The target surface covered by this binder combines hydrophobic side chains, several of them on loops, with acidic groups and accessible backbone. It belongs to the C-terminal subunit of transketolase (TktA, tktB) from the uncultured marine thaumarchaeote KM3_46_G10, and the sequence shown may represent a single domain.

Target sequence: MARSKVPTVYSDSQEFEIGKGITLRDGNDCTIAATGITVKMALDAAEKLQQDGISCRVIDCFTIKPIDKDILEKSARETGGIVTCEEHNIMGGFGSAVAEVVSESYPVPIRRIGAQDKFGESARDNEIPQLLEKHGITSINIEKTVKDIRSKQ

Starting design, a helical minibinder of 92 residues: SDEEIEELIRLYYEREDPEEFARLALELAKEFLRKVEREPFETIEELEARFLEFLLELFSRFASEERAERLARYVADAIIYRLFYVYKKRRQ

Folding the sequences together gives this model.
């Protein structure tokens, strides 16, 4: 038995494991946890913050259920603050799930960016960018929010 | 499957069930990576262009060109960074 592969667990060979986050950018000054189309905004904000000497970690959590508790605990401990960004309703969504995990494991300041209620029920496709901006789901607001969370520790 | 593609379109335009949308988007990403397993991509832009082509081909079977393009861009924007990460890991 020259090469036994007994374990059935795929580590980094599982391509799109539900419930596993990915660290897209490292940093120790703040964590930006993002999902969906907000991941690009988070990366853009992190690049601009780097110009100001602020090194942000960006994690792509992709799914809320299940949520990657390990990456969140590690990021909280290592950066001291988390900004979450999602395009959907934050009442019972990604930001709330992150807050629950962090508050019970390694509490740090958390700020949530996302819609307070559902978007308009049948928002037309061409209205989505305006709805995102209306709810402050933008790279500029992520940038400001990171600076705010750091000023309060 | 055709049913899953139609469901993805419905979920996007009805703004429903983001977790199921994400699951279906992941299944498309897995399908894509299998299809292009022998195609080299050096940059994220190259991979994205090919992914958009793949998505447009699928969505156009069930939606108008305009709706297919919007959905394809939305899906690609949502997943391209994770897709590139997985693609690079598989080849390293």
């Amino acid at each position: 038995m020259a090469r036994s592969k007994v374990p059935t667990v795929y580590s980094d060979s599982q391509e799109f494991e539900i419930g596993k986050g990915i660290t897209l950018r490292d940093g120790n000054d703040c964590t930006i946890a993002a999902t969906g189309i907000t991941v690009k905004m988070a990366l853009d904000a992190a690049e601009k913050l780097q110009q100001d000497g602020i090194s942000c970690r960006v994690i792509d959590c992709f799914t809320i259920k299940p949520i990657d508790k390990d990456i969140l605990e590690k990021s909280a401990r290592e950066t001291g603050g988390i900004v979450t960004c999602e395009e959907h309703n934050i009442m019972g969504g990604f930001g709330s799930a992150v807050a629950e995990v962090v508050s019970e494991s390694y509490p740090v300041p958390i700020r949530r960016i996302g819609a307070q209620d559902k978007f308009g029920e049948s928002a037309r496709d061409n209205e989505i960018p305006q709805l995102l901006e209306k709810h402050g789901i933008t790279s500029i607001n992520i940038e400001k929010t990171v600076k705010d969370i750091r000023s309060k520790q | 499957s055709d049913e899953e593609i139609e469901e993805l379109i419905r979920l996007y335009y009805e703004r429903e069930d983001p977790e199921e949308f994400a699951r279906l988007a992941l299944e498309l990403a897995k399908e894509f990576l299998r299809k292009v397993e022998r195609e080299p991509f050096e940059t994220i832009e190259e991979l994205e262009a090919r992914f958009l082509e793949f998505l447009l081909e699928l969505f156009s079977r069930f939606a108008s060109e305009e709706r297919a393009e919007r959905l394809a861009r939305y899906v690609a924007d949502a997943i391209i960074y994770r897709l590139f990460y997985v693609y690079k890991k598989r080849r390293q």

Every structure here is a model, and every verdict on binding is computed rather than measured.

At the outset, binder helix 2 lays A22, L26, A29, K30 and L33 across a hydrophobic patch formed by target F16, I18 and F62. On helix 4, Y74 hydrogen-bonds to target E87, Y81 rests against target L24, V39, K40 and L43, and R82 forms a salt bridge with target D60. Each new design is made from, and compared with, the best so far, called the reference. Mutations always refer to the binder.

For K30R with R82M, predicted binding to the target is steady. On helix 2, R30 keeps the lysine's contact with target F16 and adds a hydrogen bond to its backbone. On helix 4, methionine preserves the packing against target F16, I22 and F62 but gives up the salt bridge and the hydrogen bonds to the backbone of target K20 and D60. Gain and loss may cancel, or both may be small. The starting design remains the reference.

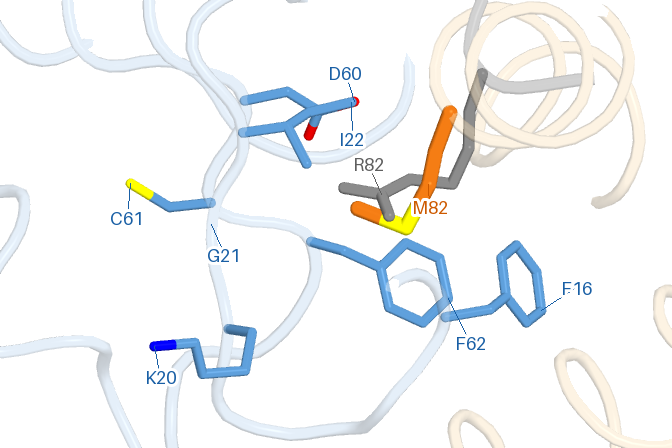
R82M, with the old side chain in gray, the new one in orange and target residues, including F16, I22, D60 and F62, in blue. Throughout, dashed lines are the polar contacts of just the one model drawn; a bond that most other predictions lack is treated as absent in the text.

With R82L alone, the binder's modelled hold on the target is essentially unchanged. Leucine lies against target F16 and I22, without the arginine's polar bonds or its contact with target F62. The binder shifts, bringing its D77 against target I37 as its Y74 leaves that residue. In this background, nonpolar packing and a small rearrangement seem able to stand in for arginine. The mutation is not kept.

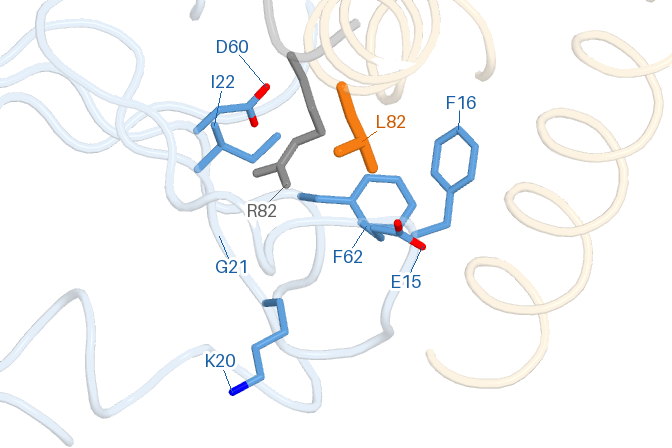
R82L beside target F16, I22, D60 and F62.

Owing to A78S and I79G, the complex is predicted to weaken greatly. In the reference, these neighbors on helix 4 touch target G36 and F62, respectively. The new design cannot be placed reliably on the target. Glycine removes a hydrophobic side chain and tends to destabilize helices, which makes it a plausible cause, although it is not tested alone. The pair is discarded.

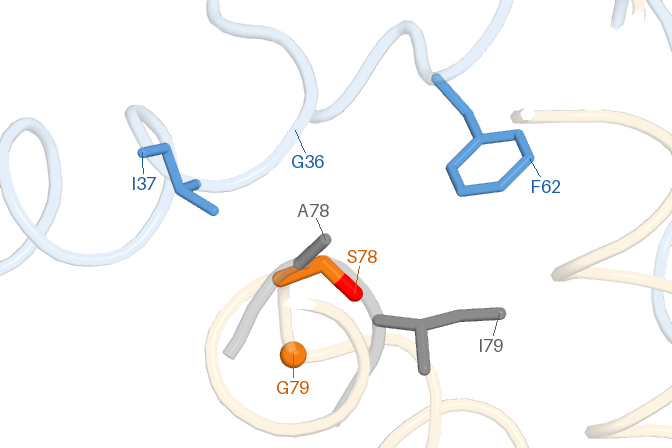
A78S and I79G, laid onto the reference pose near target G36, I37 and F62.

The expected effect on affinity of K30R with A78S is beneficial. R30 again reaches the backbone of target F16, while serine is small enough to keep the alanine's place against target G36. Binder D77 also gains a contact with target I37. The added hydrogen bond may help, but neither mutation can be credited separately. Both are carried into the new reference.

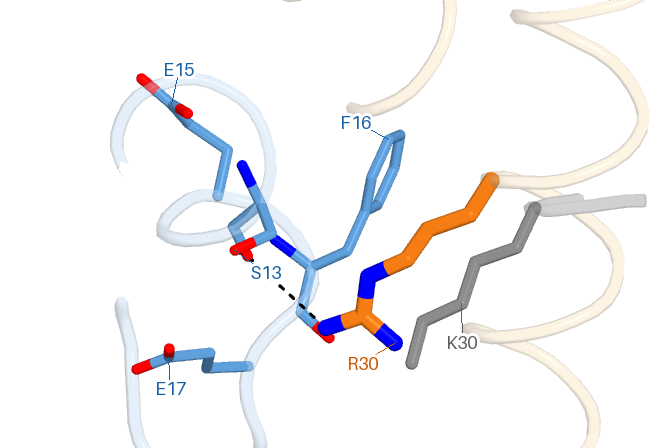
K30R beside target S13, E15, F16 and E17.

For R30G, I79K and K89R together, computed binding is lower. Glycine loses the backbone hydrogen bond and only grazes target F16. On helix 4, K79 scarcely reaches target F62, and R89 fails to keep the lysine's salt bridge with target E15, although binder R90 pairs with that glutamate as the pose shifts. Thinner coverage of the target's aromatic rings probably contributes to the loss. The reference stands.

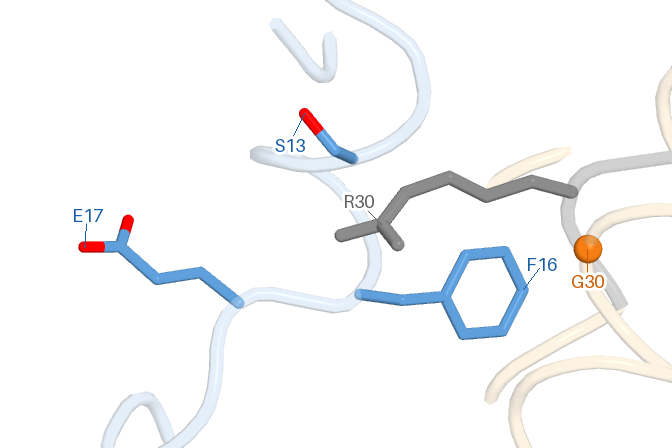
R30G near target S13, F16 and E17.

With R82L, now in the presence of R30 and S78, the predicted hold loosens. Leucine packs against target F16, I22 and F62, but cannot replace the salt bridge to target D60 or the hydrogen bonds to the backbone of target E15, K20 and D60. The binder moves, and its Y74 loses both target I37 and E87. A mutation that was neutral earlier is rejected here, which suggests that its cost depends on how the rest of the interface settles.

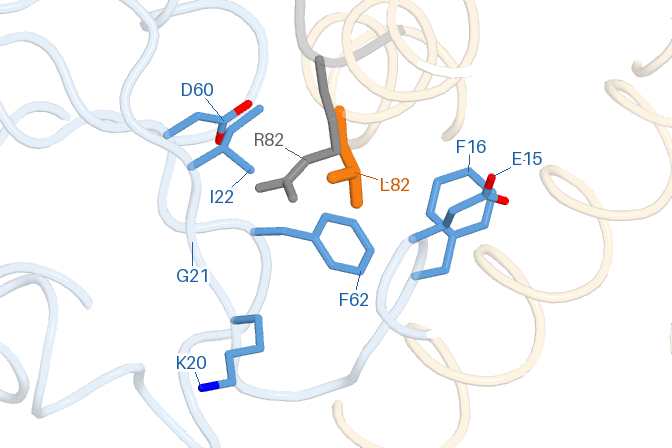
R82L among target E15, F16, K20, I22, D60 and F62.

After L26F, the modelled complex stays about as strong as before. The ring on helix 2 keeps the leucine's contacts with target F16, I18 and F62 and extends to target E17. The patch apparently accepts either hydrophobic side chain without rewarding the extra bulk, so the reference retains leucine.

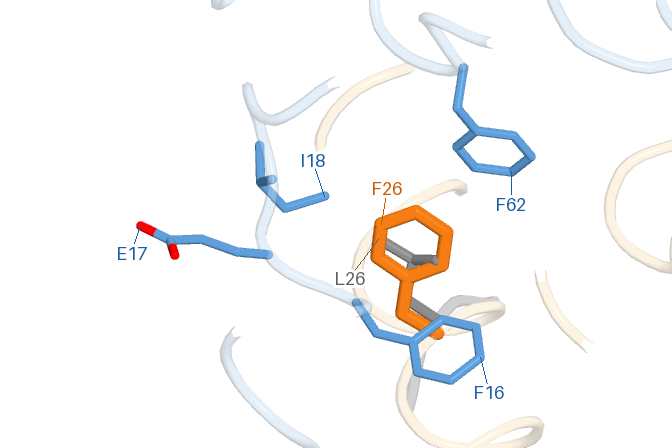
L26F beside target F16, E17, I18 and F62.

The effect of F21P on predicted affinity is detrimental. The phenylalanine rests on target I90, whereas proline finds no lasting partner and the pose shifts. Proline also lacks the amide hydrogen used in helical hydrogen bonding, so distortion of helix 2 may add to the lost packing. The design is set aside.

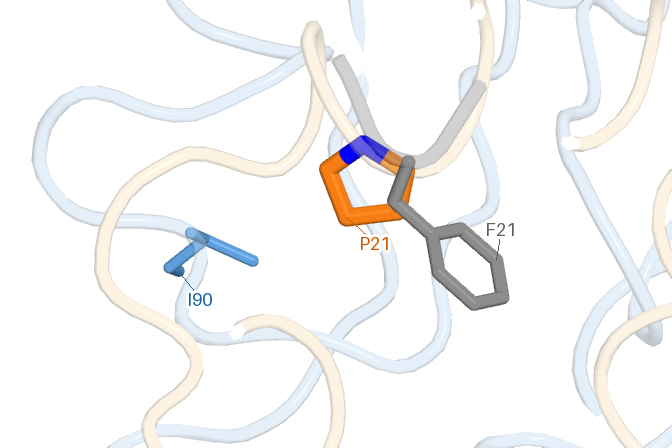
F21P near target I90.

For E19L, Y81L and R82I, predicted binding is far lower. These mutations replace a glutamate lying against target K65, a tyrosine spanning target L24, V39, K40 and L43, and the arginine paired with target D60. No dependable bound arrangement emerges, so the new contacts are unknown and the loss cannot be divided among the mutations. None is retained.

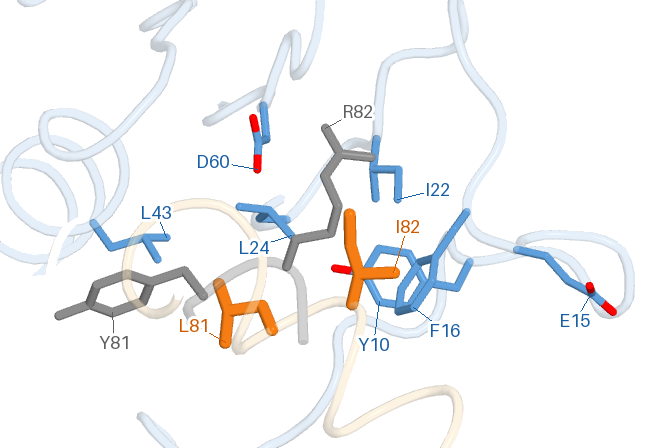
R82I and Y81L, with target residues including F16, I22, L24, L43 and D60.

With R34E, the computed hold on the target tightens. Neither side chain at this helix 2 position makes a persistent target contact, and binder R30 even loses its hydrogen bond to the backbone of target F16. The contacts do not explain the gain, though charge reversal could act through longer-range electrostatics or the stability of the helix. E34 joins R30 and S78 in the reference.

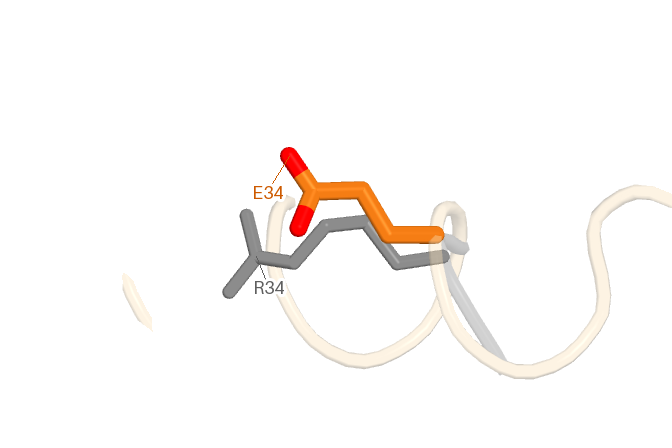
R34E, with no target residue close enough to be drawn.

Owing to R82Y, the modelled complex weakens sharply. Tyrosine covers target F16, I22 and F62 and keeps a hydrogen bond to the backbone of target K20, but those to target E15 and D60 disappear. The pose shifts, breaking the bond between binder Y74 and target E87 and lifting binder S78 from target G36. The rigid ring may fit only by displacing helix 4. Arginine stays.

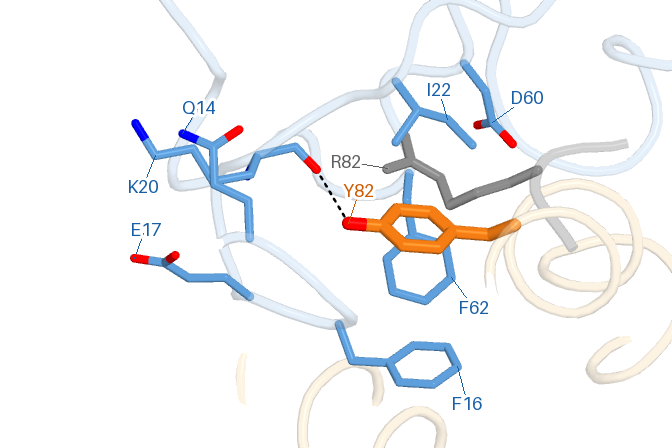
R82Y among target F16, K20, I22, D60 and F62.

The expected effect of L33I on affinity is unfavorable. Both isomers touch target F16, so the contacts offer no explanation. Isoleucine branches closer to the backbone, and may suit helix 2 or the face of the ring less well. The reference keeps L33.

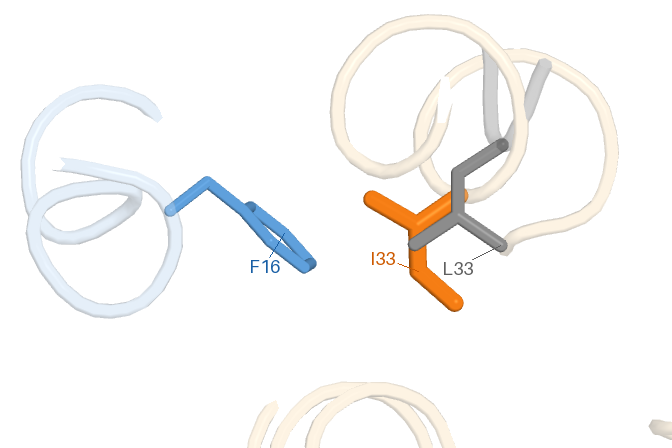
L33I beside target F16.

For L83E, computed binding is much lower. The leucine on helix 4 lies against target F16, while the glutamate design yields no trustworthy pose. A likely reason is the cost of stripping water from a carboxylate to set it against a nonpolar ring. The mutation is dropped.

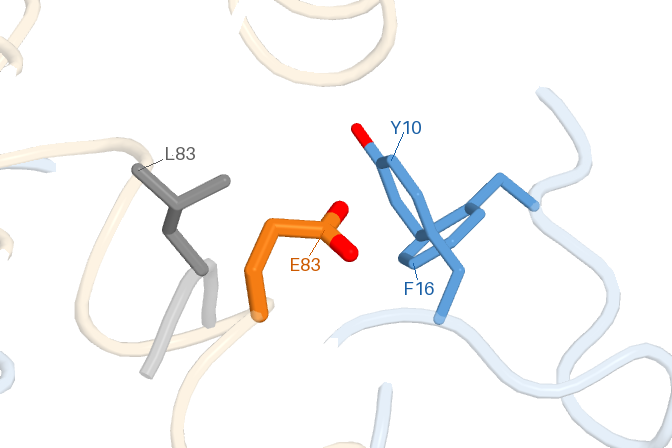
L83E near target Y10 and F16.

With R82K, the binder's hold is predicted to loosen. Lysine keeps the positive charge and the hydrogen bond to the backbone of target K20, and packs against target F16, I22 and F62. It loses the bonds to the backbone of target E15 and D60, and binder K89 loses its salt bridge with target E15. Charge alone appears insufficient, perhaps because arginine's broad guanidinium group can span acceptors that a single amino group cannot. The reference is unchanged.

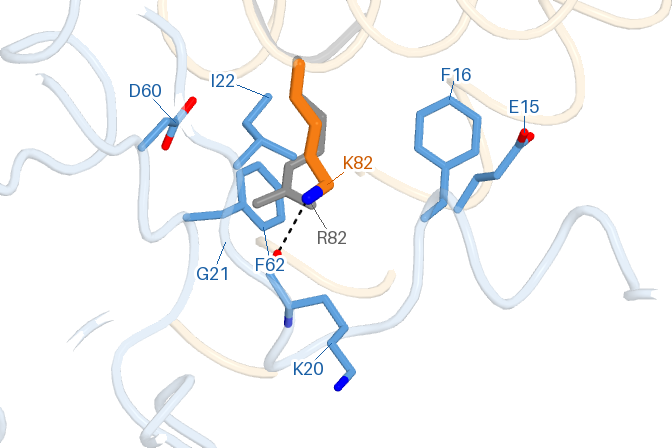
R82K among target E15, F16, K20, I22, D60 and F62.

Owing to F21Y, the complex is expected to strengthen. In the current reference, F21 has no stable target contact. Tyrosine settles against target I90, and binder Y74 gains contacts with target N89 and I90. No hydrogen bond to the target appears for the new hydroxyl, so better packing along this target loop is the likelier explanation. Y21 is carried forward.

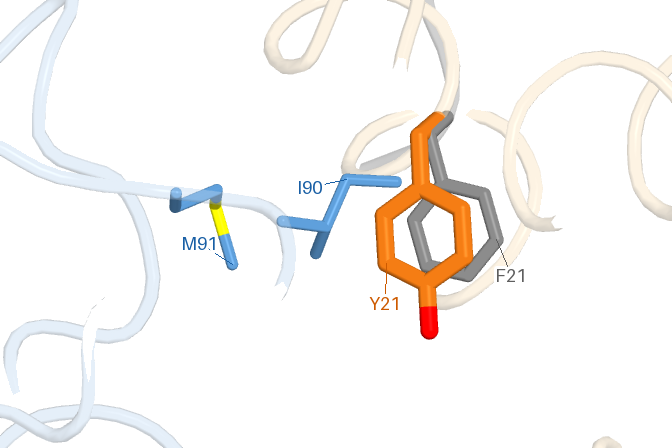
F21Y beside target I90 and M91.

The combined effect of E6R, L33M and D77Y on predicted affinity is beneficial. Position 6, on helix 1, has no regular target partner before or after. Y77, on helix 4, only brushes target G36 and I37, whereas the aspartate packed against the latter. The flexible M33 keeps target F16 and reaches target Y10. Nearby, binder R30 hydrogen-bonds to the backbone of target Y10 and S11, and binder E34 meets target T8. Wider coverage of this loop may account for the gain, but no mutation is isolated. All three are kept.

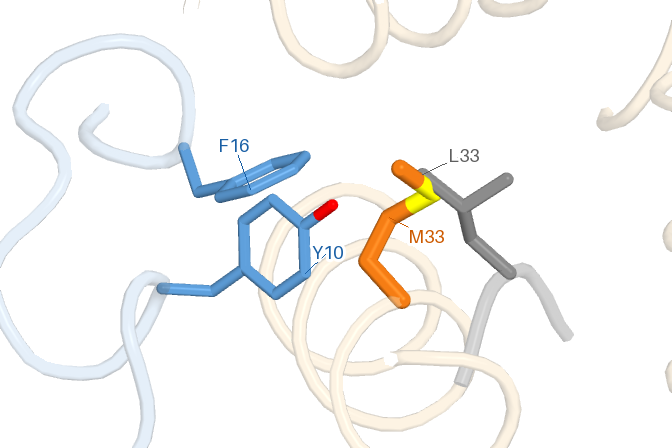
L33M beside target Y10 and F16.

This last design is the best overall, and its predicted binding is far better than that of the start. It carries E6R, F21Y, K30R, L33M, R34E, D77Y and A78S, and its interface is modelled with confidence.

Final sequence: SDEEIRELIRLYYEREDPEEYARLALELAREFMEKVEREPFETIEELEARFLEFLLELFSRFASEERAERLARYVAYSIIYRLFYVYKKRRQ

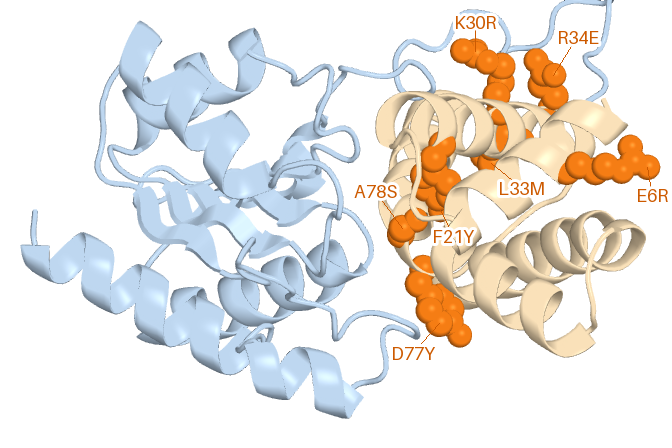
The final complex, with the target in pale blue, the binder in pale orange and the side chains that differ from the start as orange spheres.

The predictions favor a binder that covers target F16, I18 and F62 with nonpolar side chains, here A22, L26, A29, M33, I79, L83 and V86. Binder position 26 accepts leucine or phenylalanine. At position 82 they favor arginine, which pairs with target D60 and bonds to the surrounding backbone. Leucine matches it in the starting background, as does methionine alongside K30R, but every later design that replaces it fares worse.

Around this center, the favored binder sets Y74 against target I37 and E87, a small residue at 78 against target G36, and Y81 against target V39, K40 and L43. Its basic K89 and R90 pair with target E15, while its R30, M33 and E34 engage the target loop from T8 to S13. Tyrosine is preferred at binder position 21, although its contact with target I90 does not persist in the final model. The predictions argue against proline at 21, isoleucine at 33, tyrosine or lysine at 82 and a carboxylate at 83. On the less direct evidence of combined mutations, they also discourage glycine or added charge in place of side chains that cover the target's hydrophobic patch.